User: The target is a bacterial DUF1207 domain-containing protein: MVKHFLLLSLCFFLAGRAFGSNSRLGLELLPKGRPFRLTFTDPREIRMGINFQGNSVINATVGNYFSLLGIEPAESNPEEPKKGFHFGLEGAGYFTMRQAEKRFPLETADGLIGAYFEGAYGDWQAQLRMTHISAHLADGSSATPIAYSREFIALRFGYVPYQELQVFGGIHYLVNSIPQLRPWTFQLGSSYFIPINYSLVPFAGFDLKWRQESPVNPSFQVMLGLALNNPPESYHSFRFYYAYYTGADARGQFYNQVVTTHTVGIDMQI

The starting nanobody, numbered sequentially like the target: DVQLQESGGGLVQAGGSLRLSCAASGSNVMFKSMGWWRQAPGKEREFVARIYADESTSLADSVKGRFTISIDSAENTLALQMNRLKPEDTAVYYCFAYYRTVYWGQGTQVTVSS

Expert: All structures and binding effects here come from computation rather than measurement.

User: What does R50→L in the binder's CDR2 do?

Expert: It is predicted to weaken binding. R50 hydrogen-bonds to target S76 and the backbone of N77 and P78, which a leucine side chain cannot do. That may be the cost, though the design has no reliable placement. The start remains the parent.

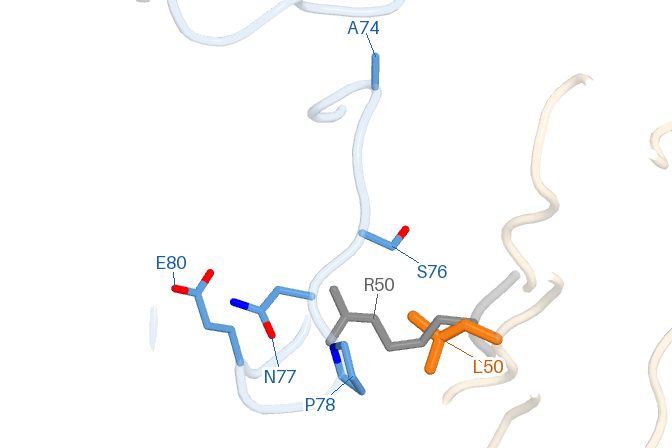
R50→L, with the old side chain gray, the new one orange, and target A74, S76, N77, P78 and E80 blue. In every panel, a dashed line is a polar contact in that particular model; only those that persist from model to model count as bonds in the text.

User: And A53→Q/D54→Y, also in CDR2?

Expert: The modelled interface deteriorates. In the parent, A53 rests against target Q163 and D54 forms a salt bridge with target K82. The new arrangement is uncertain, so neither swap can be singled out, and both are dropped.

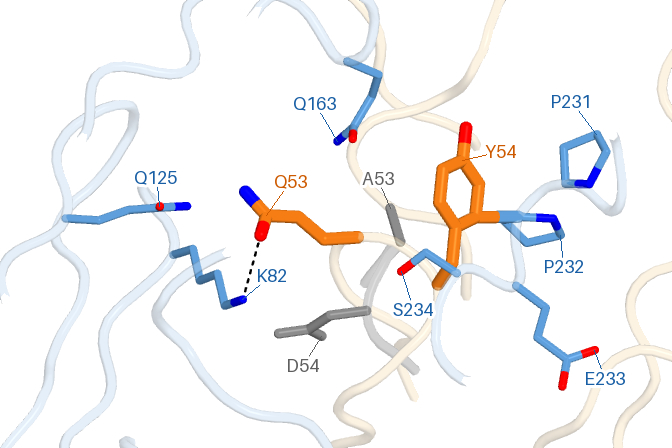
A53→Q/D54→Y with target K82, Q163 and P231 through S234.

User: What about Y99→F in CDR3?

Expert: Predicted binding weakens, so the parent stays. Y99 lies against target Y162, while F99 cannot be located reliably. Only a hydroxyl is removed, suggesting that a polar tip matters here.

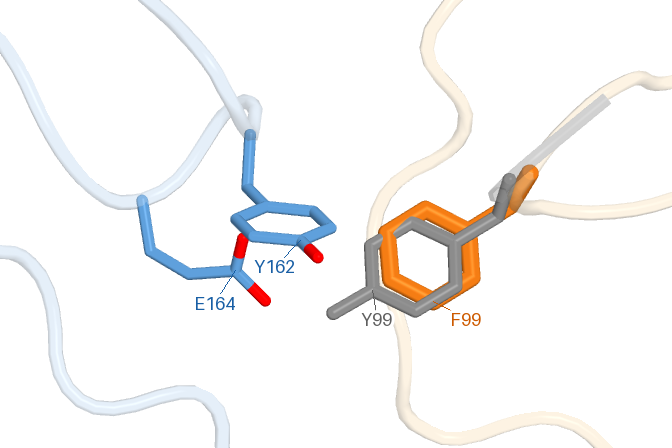
Y99→F with target Y162 and E164.

User: How does D54→N/Y99→R fare?

Expert: The modelled interface improves greatly, making this the parent. N54 trades the salt bridge to target K82 for hydrogen bonds with G33, R34 and E233. R99 still lies against target Y162 and adds a salt bridge to E164. Binder M30 and E55 gain contacts too. Both the charge pairing and the hydrogen bonds could help, but their contributions cannot be separated.

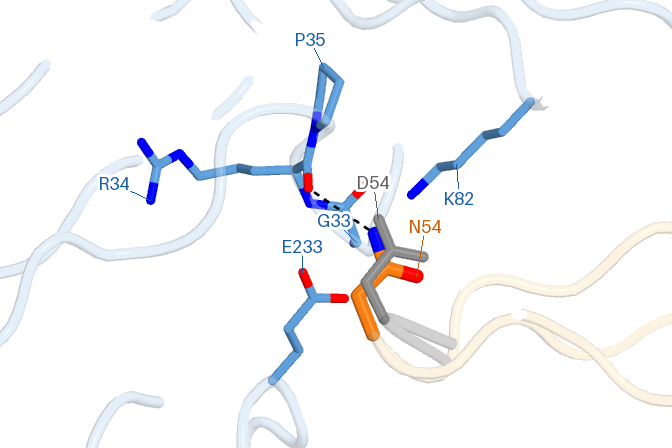
D54→N with target G33, R34, P35, K82 and E233.

User: What happens with M30→F in CDR1?

Expert: Predicted binding is about the same, and M30 stays. Methionine nestles among target Q163, E164, F193, P195 and V201. With phenylalanine the binder shifts, giving up target F193 and a hydrogen bond to E164 while reaching Y198 and P232, apparently an even trade.

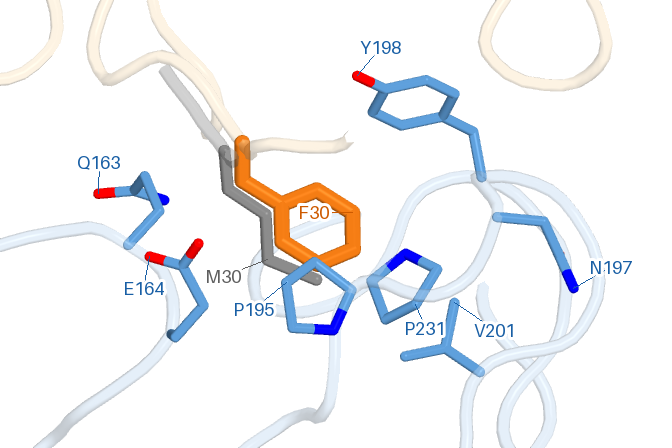
M30→F with target Q163, E164, P195, Y198 and V201.

User: And E55→G in CDR2?

Expert: The modelled interface holds level, and the parent is kept. Glycine loses E55's hydrogen bond to target S234 and makes no lasting contact, so that bond seems dispensable.

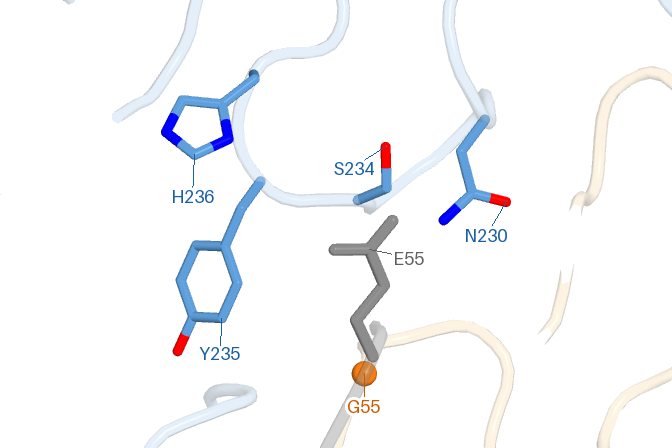
E55→G with target N230, S234, Y235 and H236.

User: What about K32→F/Y52→T, spanning CDR1 and CDR2?

Expert: The pair is predicted to weaken binding sharply and is discarded. Binder K32 forms a salt bridge with target D123 and a hydrogen bond to V160's backbone, while binder Y52 leans on target K82. Phenylalanine cannot supply lysine's polar contacts, but with two swaps and no dependable structure, the cause is unsettled.

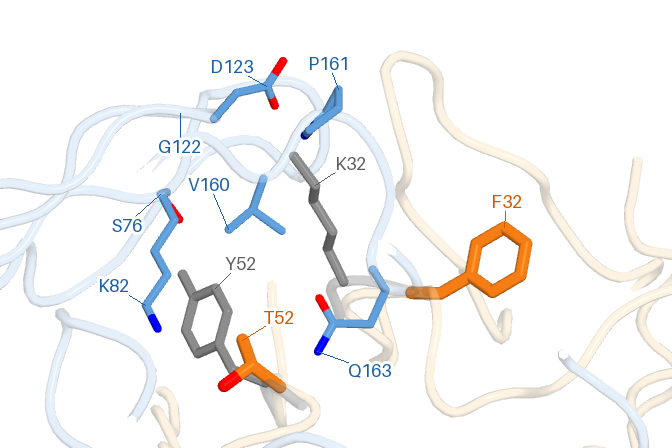
K32→F/Y52→T overlaid on the parent's pose, with target K82, D123, V160 and Q163.

User: And K32→Y alone?

Expert: The modelled interface deteriorates severely, so lysine stays. Tyrosine loses the links to target D123 and V160 and only grazes Q163. The binder shifts, and its M30 leaves target Q163 and E164. Lysine's positive charge probably anchors this loop.

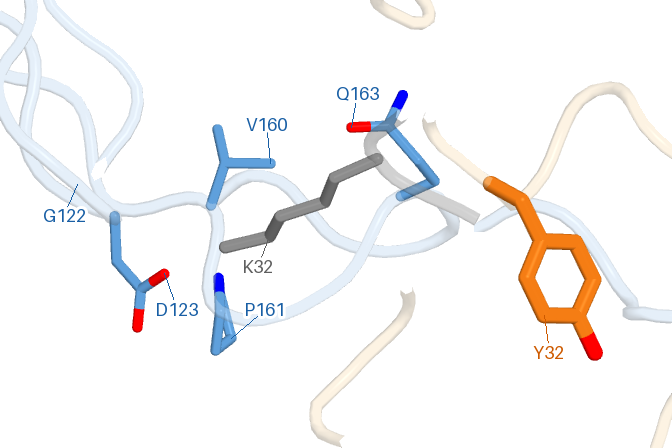
K32→Y with target G122, D123, V160, P161 and Q163.

User: What does S56→L in CDR2 do?

Expert: It weakens predicted binding and is dropped. Serine only brushes the target's K32 and G33. Leucine settles against G33, but binder N54 loses its hold there and binder M30 leaves target F193. The added bulk may displace more useful contacts.

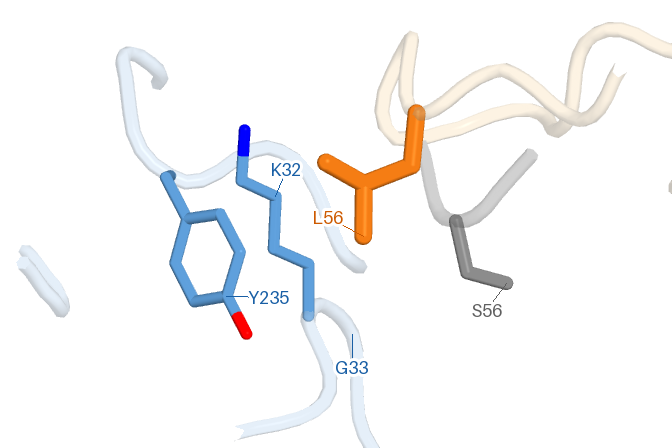
S56→L with target K32, G33 and Y235.

User: How about Y52→N?

Expert: This swap is predicted to strengthen binding and is carried forward. Tyrosine leans on target K82, whereas asparagine meets P81. Binder K32 and S33 also reach P81, and S33 hydrogen-bonds to target E79's backbone. A smaller residue may let this target loop settle closer, outweighing contacts lost by binder R50 and N54.

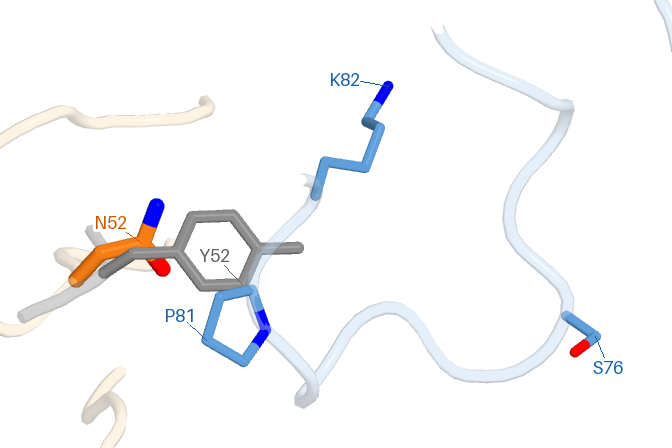
Y52→N with target S76, P81 and K82.

User: And N52→D at the same position?

Expert: The modelled interface improves, giving a new parent. Aspartate stays against target P81 and adds a hydrogen bond to K82's backbone, while binder R100 gains one to target P161's backbone. Similar in size to asparagine, aspartate is a stronger hydrogen-bond acceptor, which may explain the gain.

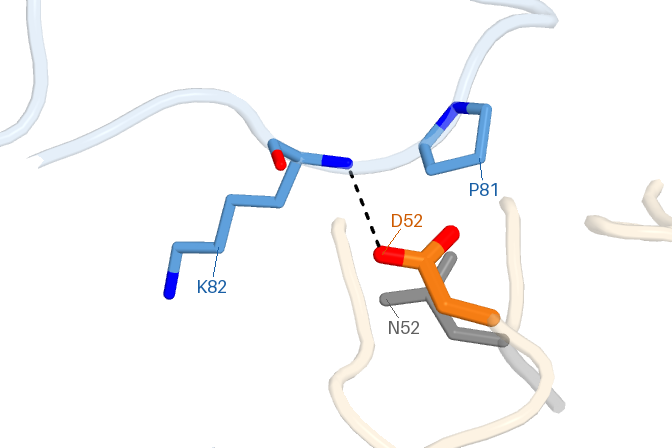
N52→D with target P81 and K82.

User: What about S33→V/F96→W, in CDR1 and CDR3?

Expert: Binding is expected to weaken, so neither is kept. Valine still touches target P81 but lacks serine's hydrogen bond to E79. Tryptophan keeps phenylalanine's contact with target E79 and adds P78, yet binder R50 loses its salt bridge to target E75. Extra packing seems not to repay the polar losses, whichever swap is responsible.

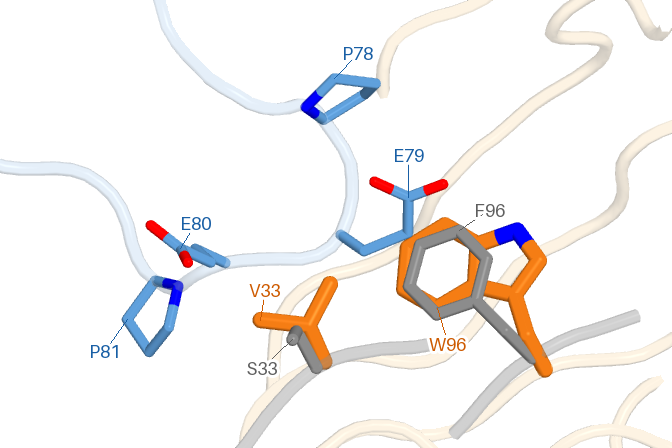
S33→V/F96→W with target P78, E79, E80 and P81.

User: How does the binder fare with K32→I/S56→E?

Expert: Its modelled interface deteriorates greatly, and the parent stands. Isoleucine touches target P81 and Q163 but forfeits the bonds to D123 and V160, and binder M30 again leaves target Q163 and E164. E56 rests against the target's own K32. The resemblance to K32→Y implicates the missing lysine, though S56→E may contribute.

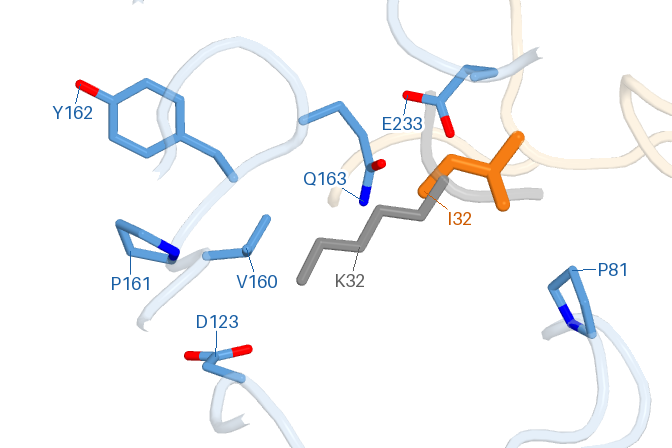
K32→I with target P81, D123, V160, Y162 and Q163.

User: And R50→D/D52→W?

Expert: Predicted binding weakens markedly, and both are dropped. R50 pairs with target E75 and bonds to the backbone of P78 and E80, whereas D50 bonds only to target S76. W52 touches target K82 without the backbone hydrogen bond, and binder K32 and S33 lose target P81. Charge reversal beside an acidic loop and renewed bulk at 52 are both plausible causes.

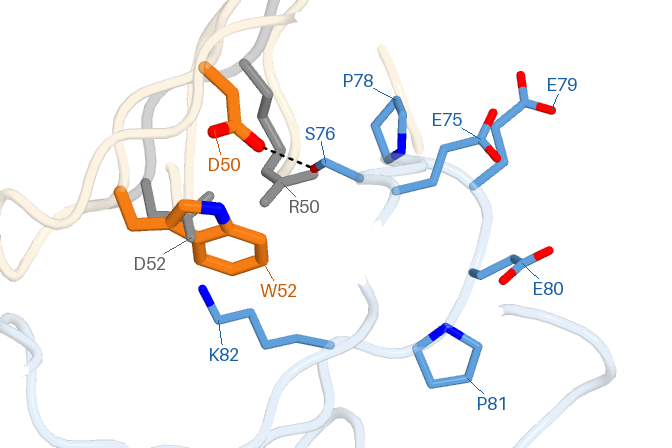
R50→D/D52→W with target E75, S76 and P78 through K82.

User: What does R100→K in CDR3 do?

Expert: It leaves predicted binding essentially unchanged, and R100 stays. Lysine preserves the salt bridge to target D123, the bond to P161's backbone and the contact with Y162, so either positive residue seems to serve.

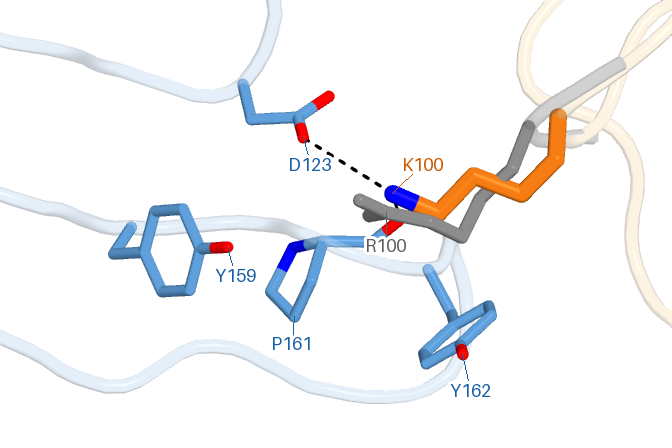
R100→K with target D123, Y159, P161 and Y162.

User: And S58→T/R100→K?

Expert: The modelled interface neither improves nor deteriorates appreciably, so the parent remains. K100 again keeps arginine's contacts, while CDR2 position 58 goes from skimming target E75 to skimming K82. Binder R50 loses its salt bridge to target E75, perhaps offset by gains such as a hydrogen bond from binder S56 to target K82.

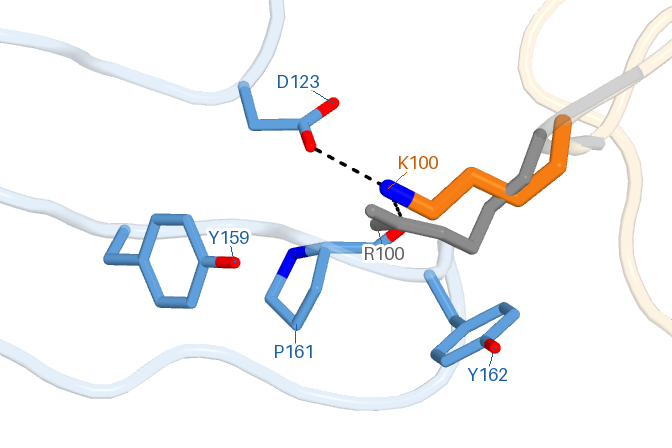
R100→K in the paired design, with target D123, Y159, P161 and Y162.

User: Which design is best overall?

Expert: The one carrying Y52→D/D54→N/Y99→R, with a confidently modelled interface and binding predicted to be far stronger than the start's: DVQLQESGGGLVQAGGSLRLSCAASGSNVMFKSMGWWRQAPGKEREFVARIDANESTSLADSVKGRFTISIDSAENTLALQMNRLKPEDTAVYYCFAYRRTVYWGQGTQVTVSS

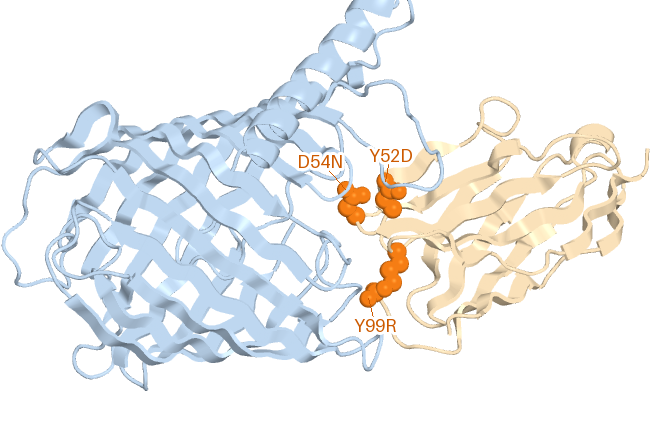
The whole final complex, target pale blue and binder pale orange, with side chains that differ from the start as orange spheres.

User: What does this target want from a binder?

Expert: The predictions favor positive side chains facing its acidic residues: binder K32 and either arginine or lysine at 100 for target D123, R99 for target E164, and R50 for target E75 and the nearby backbone. Along target E79 to K82, they favor small polar partners, with serine at binder position 33 and aspartate ahead of asparagine, then tyrosine, at 52. Binder N54 sits against target E233, though its benefit appears only jointly with R99. At binder position 30, hydrophobic methionine or phenylalanine suits the patch around target P195 and V201, while E55 is dispensable.

The predictions argue against replacing binder K32 or R50 with uncharged bulk, or placing phenylalanine at 99 or leucine at 56. Less certainly, since these swaps come in pairs, they disfavor an acid at 50 and large aromatics at 52, 54 or, beyond phenylalanine's size, 96.